User: The target is a general stress protein from Xylophilus with an FMN-binding split barrel domain: MKIEPQKNPGMQKVADLIDDIGPGMLTTHDAHGALTSRPMMPLQIDAAGSLWFFTRPSPEKQAKSGELNVAFAKQSSASYVSVTGSSEIVYDRAKIDELWLPMAKPWFPDGKEDPSLALLRVDVETAEYWDANSSSMVRLISMAAAAIAGKTPDLGENATVRNTPGAPTVESR

The starting design is a 79-residue minibinder: MSLEEKKEELERLYRRREDLLHLMLFELYMIEKNGSKGLSEEEVEEMEEEVIEEYAEKKDEVDEQIEELQEEIEEAEAQ

Predicted structure:
């Protein structure tokens, strides 16, 4: 797994825990609204704090998802991470070339040029973690949400814009 | 099975195919991180090759099911 340095120290802790744990369980809503989960092995945590995975395009996987969760658990170290965010399917050739693993060849016979090969980028909005050396849960507010709130108005904590016909709304962390 | 049910089953098989990839990557990760202590480099490579072969065989079984189901869907749509 490739871990890029994180500017946010809390996100650096999250990245370090995910690297130690490895696989996650991705939970999304299916077409019927039920929650379903599947194993997902991260390829990278990038400098923006996004998680990257192999995937295939499918009718169920829209270009962008609604809210999702990725959970990581390692019982032997009592380490757990819960990531909430959204995802996007990415076809960028340079990124695919960067993250390609030769052992994936049986799934993608044309290699990194295979038309069925895509990447899933999970953009982290919030993350919570539990560590054996910590007695408390730590929650991160996504940098994108915090940046929007802090940029939109000077309404105290983190301001939020309401929908287009309404006035801006305020969101707290 | 109805045509709609066949198409739903096809999507389930594609998801299983993808799940097998992630499970293989997980097992390889565990070998590199935790499962190799006290083994030579050659022994680790053998373990990894066995995992890759095992998962490729499981994927091939899923691919056979996908191919059969695609033929059934094509036949049903041609009627």
């Amino acid at each position: 797994m490739k871990i890029e340095p994180q500017k946010n120290p809390g996100m650096q802790k999250v990245a370090d825990l995910i690297d130690d744990i490895g696989p996650g369980m991705l939970t999304t809503h299916d077409a019927h609204g039920a929650l379903t989960s599947r194993p997902m092995m991260p390829l990278q945590i990038d400098a923006a704090g996004s998680l990257w995975f192999f995937t295939r395009p499918s009718p169920e996987k829209q270009a962008k998802s609604g809210e999702l969760n990725v959970a990581f658990a390692k019982q032997s170290s009592a380490s757990y991470v819960s990531v909430t965010g959204s995802s996007e399917i990415v076809y960028d050739r340079a990124k695919i070339d960067e993250l390609w693993l030769p052992m994936a060849k049986p799934w993608f016979p044309d290699g990194k040029e295979d038309p069925s090969l895509a990447l899933l980028r999970v953009d982290v909005e919030t993350a919570e973690y539990w560590d054996a050396n910590s007695s408390s849960m730590v929650r991160l507010i996504s940098m994108a949400a915090a940046a929007i709130a802090g940029k939109t108005p000077d309404l105290g904590e983190n301001a939020t814009v309401r929908n287009t016909p309404g006035a801006p709304t305020v969101e707290s962390r | 099975m109805s045509l709609e049910e066949k198409k739903e089953e096809l999507e389930r098989l594609y998801r299983r195919r993808e799940d097998l990839l992630h499970l293989m990557l997980f097992e390889l990760y565990m070998i590199e991180k935790n499962g190799s202590k006290g083994l030579s480099e050659e022994e680790v490579e053998e373990m990894e090759e066995e995992v890759i072969e095992e998962y490729a065989e499981k994927k091939d079984e899923v691919d056979e099911q996908i191919e059969e189901l695609q033929e059934e869907i094509e036949e049903a749509e041609a009627q």

Where do they meet?

Reply: All structures and binding effects here are computed predictions, not measurements. The binder's first helix lays Leu21, Met24, Leu25 and Leu28 across a hydrophobic patch formed by target Met41, Phe54, Met103, Ala104, Trp107 and Phe108. Binder His22 hydrogen-bonds to the target backbone at Met41 and Phe54. Earlier turns of this helix face target Arg38 and Arg56, while the second helix rests against target Met103, Pro106 and Trp107.

User: Suppose someone swaps in Leu25→Phe and Phe26→Leu. Is that an upgrade for binding?

Reply: No, a large predicted downgrade. Phe25 keeps leucine's contacts with target Met41, Phe54 and Met103 and adds Leu101, while Leu26 stays on target Pro23 and adds Met41. However, binder Arg17 loses its packing and a hydrogen bond with target Trp107. The bulkier ring may shift the helix, though either mutation could be responsible.

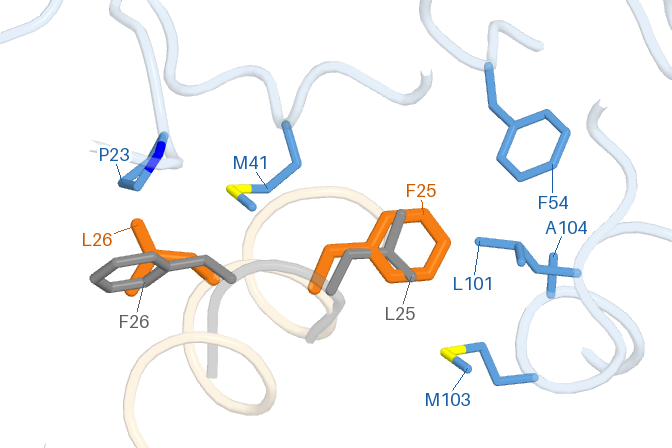
Leu25→Phe and Phe26→Leu near target Pro23, Met41 and Phe54, with old side chains gray, new ones orange and target residues blue. The close-ups each come from a single predicted structure, whose polar contacts are dashed; the text counts only contacts that most of the models share.

User: In which direction do Arg17→Lys and Leu25→Val push binding?

Reply: Sharply downward in the predictions, so the starting design stays. Lys17 still lies against target Trp107 but lacks arginine's hydrogen bond to its backbone. Val25 touches target Met41 and Leu101 and loses Phe54 and Met103, suggesting that valine is too short to fill leucine's place.

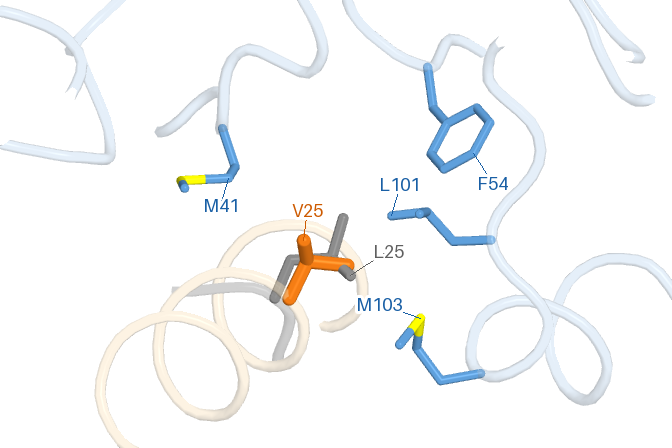
Leu25→Val among target Met41, Phe54, Leu101 and Met103.

User: What's the effect of Tyr14→Leu with Arg15→Asp?

Reply: Positive, as modelled. Leu14 leans on target Arg56 as tyrosine does. Arg15 puts a positive charge beside target Arg38, whereas Asp15 forms a salt bridge with target Arg56. Trading repulsion for attraction plausibly explains the gain, although neither mutation is tested alone. Both carry forward in the best design so far.

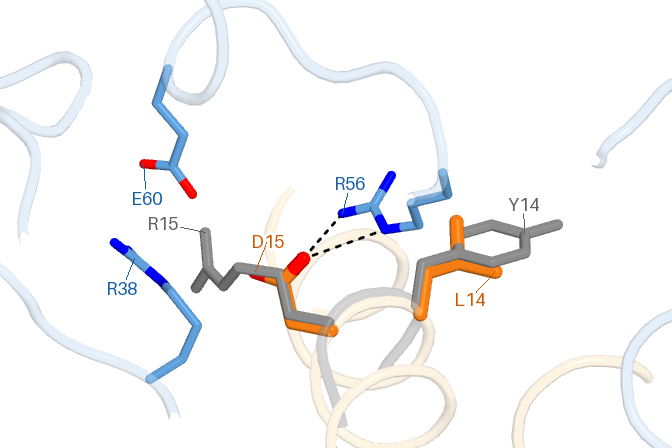
Tyr14→Leu and Arg15→Asp near target Arg38, Arg56 and Glu60.

User: Suppose Leu21→Lys and Phe26→His are introduced. What happens to binding?

Reply: It is expected to weaken greatly. Leu21 nestles among target Phe54, Ala104, Trp107 and Phe108, and lysine keeps only the last two. His26 touches target Pro23 as phenylalanine does, but binder Met24 loses target Met103. Burying a charge in a hydrophobic pocket is probably costly, because lysine must give up the water around it.

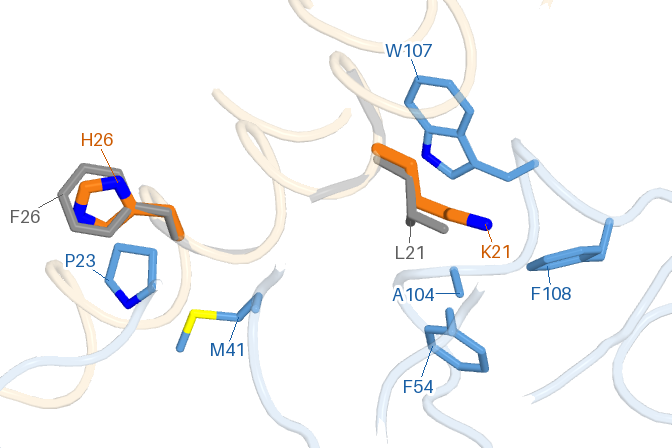
Leu21→Lys and Phe26→His with target Pro23, Phe54, Trp107 and Phe108.

User: Should a design with Leu21→Lys and Leu25→Phe bind worse than the best design so far?

Reply: Yes, it is predicted to be far worse. Lys21 again loses target Phe54 and Ala104. Phe25 reaches that alanine while keeping leucine's contacts, yet the design is not rescued. The salt bridge from binder Glu18 to target Lys61 also goes, hinting at a disturbance beyond the pocket.

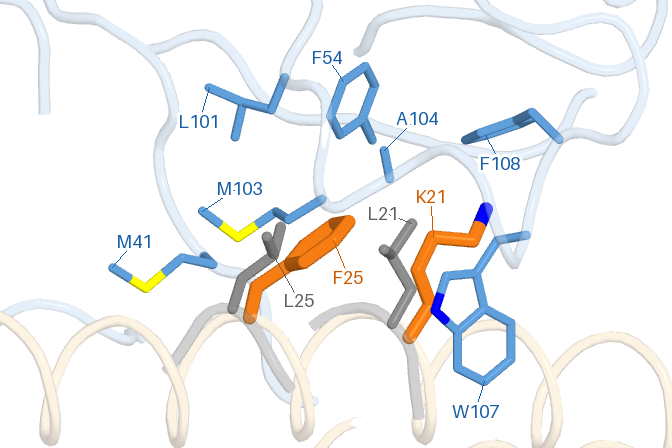
Leu21→Lys and Leu25→Phe with target Met41, Phe54, Ala104 and Trp107.

User: Assuming a design with Leu21→Ala and Lys59→Val is built, does it beat the best design so far?

Reply: Probably not; it is computed to fall far short. Ala21 retains only target Trp107 from leucine's pocket. Val59 also touches that tryptophan but loses lysine's contact with target Pro106. Alanine brings no charge, so simply leaving the pocket unfilled may be damaging.

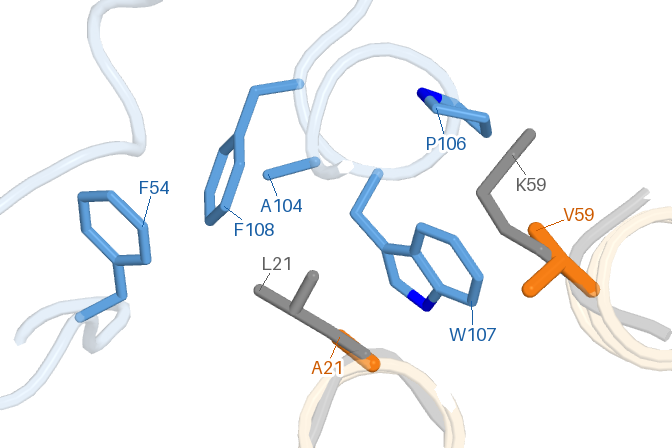
Leu21→Ala and Lys59→Val near target Phe54, Pro106 and Trp107.

User: Is swapping in Phe26→Leu and Leu28→Tyr an upgrade?

Reply: No, the prediction is more of a wash, and neither is kept. Position 26 still meets target Pro23, and position 28 still meets target Met103. Since Leu26 is tolerated here, Phe25 looks the likelier cause of the loss when those two are paired.

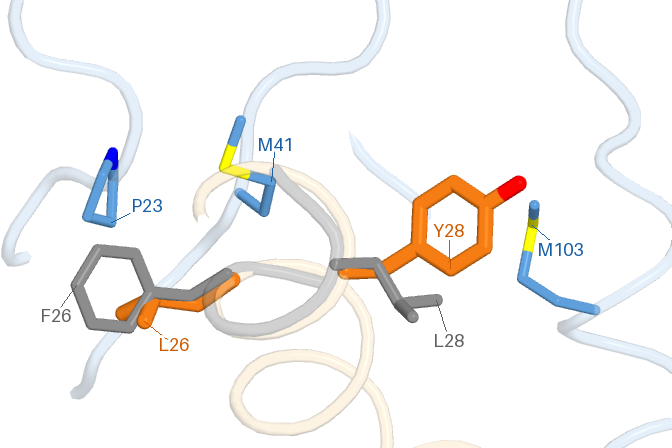
Phe26→Leu and Leu28→Tyr beside target Pro23, Met41 and Met103.

User: Which way do Leu21→Lys and Lys59→Val push binding?

Reply: Steeply downward, by prediction. Of leucine's partners, Lys21 keeps only target Trp107, while Val59 has no stable hold on target Pro106 or Trp107. Binder Arg17 lets go of that tryptophan too. Binder Asp15 gains contacts with target Arg38 and Lys61, but these apparently cannot replace the hydrophobic packing.

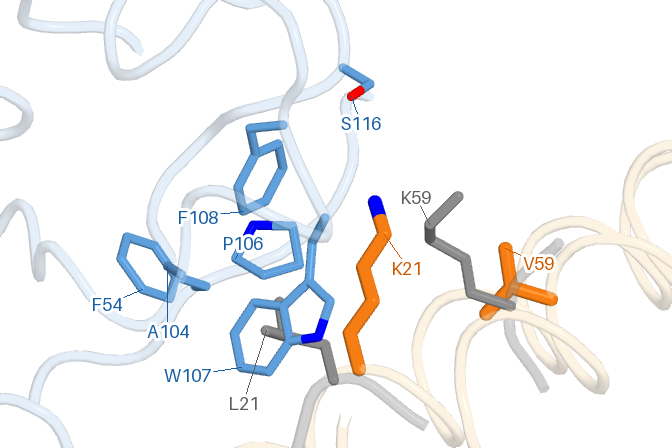
Leu21→Lys and Lys59→Val with target Phe54, Pro106, Trp107 and Phe108.

User: What's the effect of Phe26→Ile with Tyr29→Asp?

Reply: Positive, the predictions say. Ile26 keeps target Pro23 and adds Met41. Asp29 also touches that methionine, but gives up tyrosine's contact with target Gly22 and its hydrogen bond to the backbone of target Asp19. Farther along, binder Asp15 and Glu18 gain hydrogen bonds to target Arg38 and Thr55, respectively. Smaller side chains may let the helix settle better, but the credit belongs to the pair. Both join the best design so far.

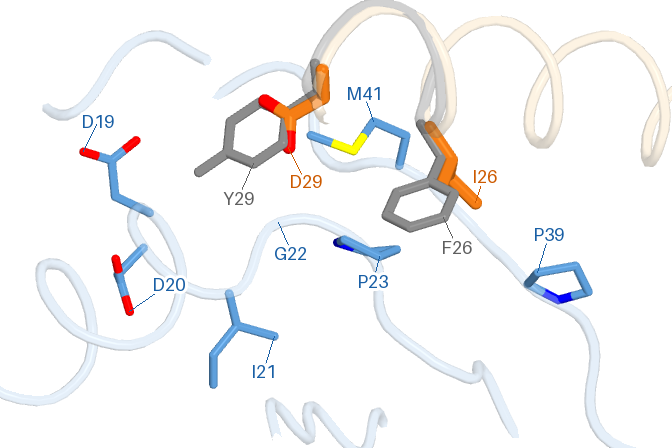
Phe26→Ile and Tyr29→Asp near target Asp19, Gly22, Pro23 and Met41.

User: What happens to binding if Glu54→Lys and Glu64→Val are introduced?

Reply: Little change is expected. Both positions lie on the binder's second helix and make no lasting contact with the target before or after. Neither mutation is kept.

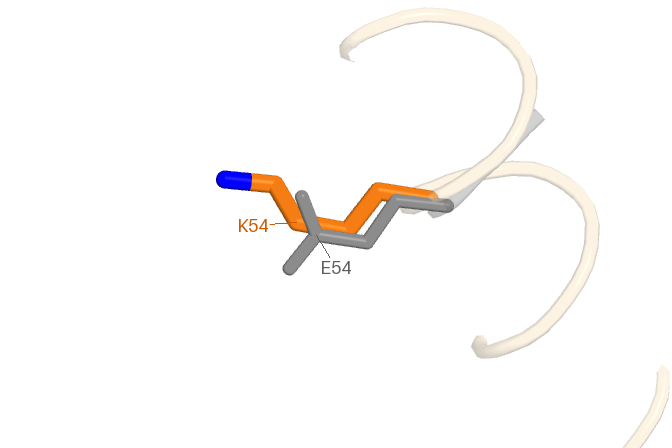
Glu54→Lys, with no target residue close enough to be drawn.

User: Should Leu28→Met with Ala56→Lys bind worse than the best design so far?

Reply: No, predicted binding is about the same, and the pair is left out. Met28 takes over leucine's contact with target Met103, and Lys56 rests on target Pro106 as alanine does. The longer side chains find no new partners.

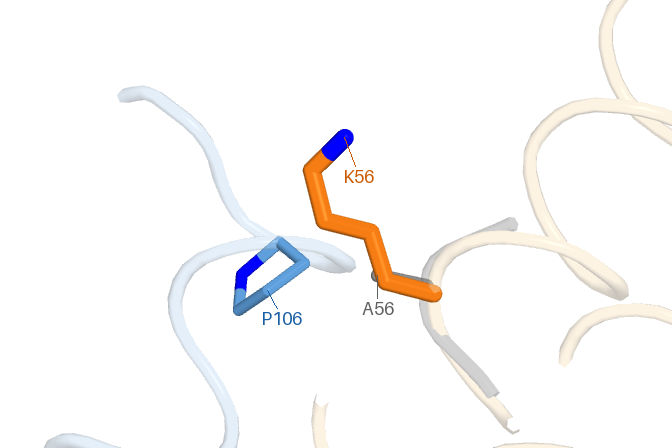
Ala56→Lys beside target Pro106.

User: If built, does a design with Asp15→Phe and Met24→Glu beat the best design so far?

Reply: Probably not; its modelled binding falls short. Phe15 stays against target Arg38 but cannot form aspartate's salt bridges to target Arg38 and Arg56. Glu24 gains a hydrogen bond to target Trp107 but loses methionine's packing with target Met103. Both lost charge pairing and a new charge beside the hydrophobic patch could contribute.

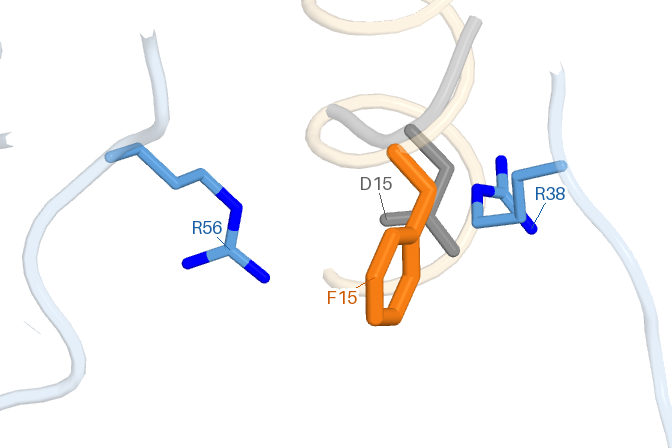
Asp15→Phe with target Arg38 and Arg56.

User: Suppose someone swaps in Arg17→Lys and Met24→Val. Is that an upgrade?

Reply: No, a predicted tie, so neither carries forward. Val24 preserves methionine's contacts with target Met103 and Trp107. Lys17 again loses a hydrogen bond to that tryptophan's backbone while staying against it. This tolerance points toward Val25 as the problem in the earlier Lys17 design.

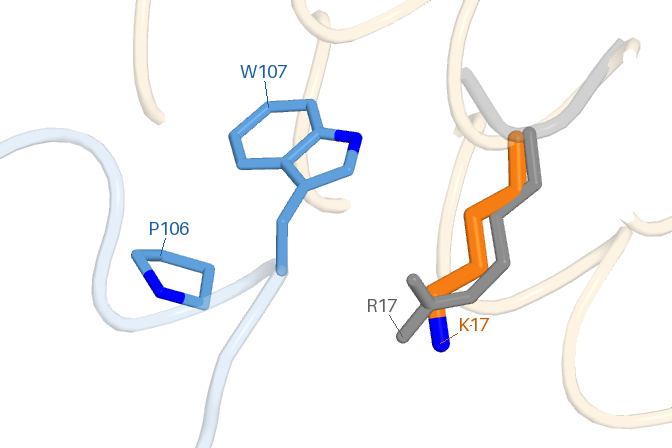
Arg17→Lys near target Pro106 and Trp107.

User: In which direction do Asp19→Ala and Leu23→Met push binding?

Reply: Nowhere much; computed binding stays put, as does the best design so far. Ala19 gives up a salt bridge to target Arg38, and Met23 replaces leucine against target Pro39. That bridge seems dispensable, perhaps because binder Asp15 also pairs with the arginine.

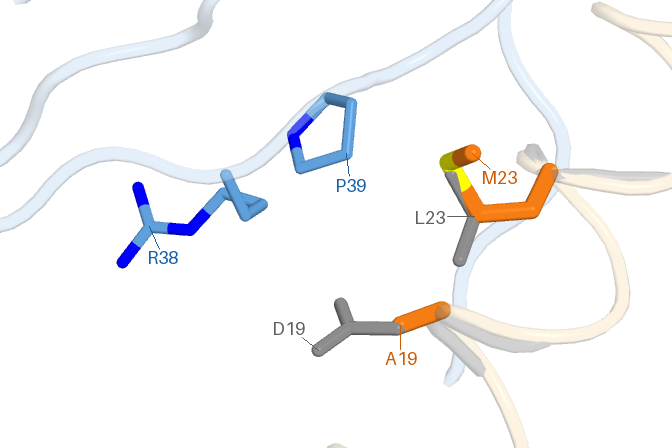
Asp19→Ala and Leu23→Met beside target Arg38 and Pro39.

User: What's the effect of Glu18→Thr with Leu28→Glu?

Reply: Neutral, as predicted, and neither is kept. Glu18 hydrogen-bonds to target Thr55 and the Arg56 backbone and pairs with target Lys61, whereas Thr18 only grazes that arginine. Glu28 maintains leucine's contact with target Met103. The contacts don't explain why losing so much costs so little.

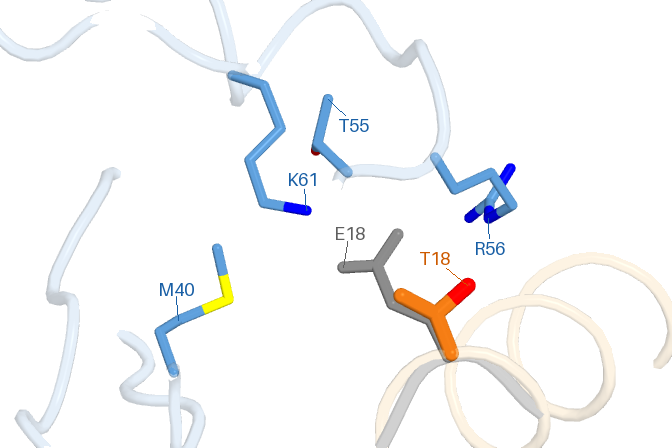
Glu18→Thr near target Met40, Thr55, Arg56 and Lys61.

User: Which design is best overall?

Reply: The strongest predicted binding belongs to the design carrying Tyr14→Leu, Arg15→Asp, Phe26→Ile and Tyr29→Asp: MSLEEKKEELERLLDRREDLLHLMLIELDMIEKNGSKGLSEEEVEEMEEEVIEEYAEKKDEVDEQIEELQEEIEEAEAQ

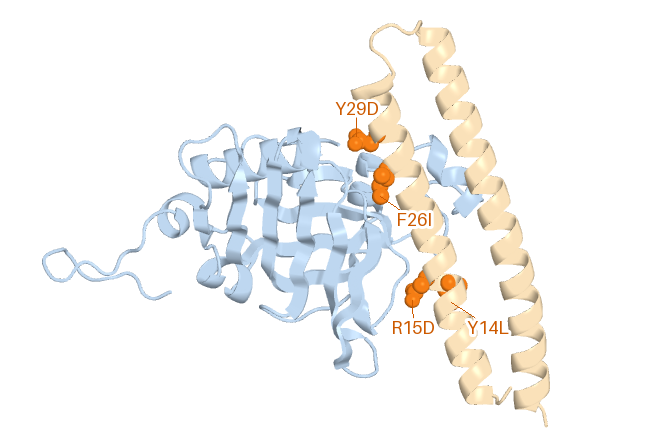
The final complex, with the target pale blue, the binder pale orange and side chains that differ from the start as orange spheres.

User: What does this target want from a binder?

Reply: The predictions favor leucines at binder positions 21 and 25, fitted into the hydrophobic patch around target Phe54. Every design with lysine or alanine at 21, or phenylalanine or valine at 25, fares far worse, though each carries a second mutation. Beside them, position 24 seems to suit a nonpolar residue such as methionine or valine.

They also favor aspartate at 15, facing the target's arginines, together with leucine at 14, and isoleucine at 26 together with aspartate at 29. Binder His22 supplies hydrogen bonds to the target backbone, but its importance is untested. Position 28 accepts varied side chains, and the changes tried at 17, 18, 19, 23, 54, 56 and 64 appear tolerable. What the predictions suggest avoiding is a positive charge at 15 or the loss of its salt bridges, a charge at 21 or 24, and any shrinking or enlarging of the two central leucines.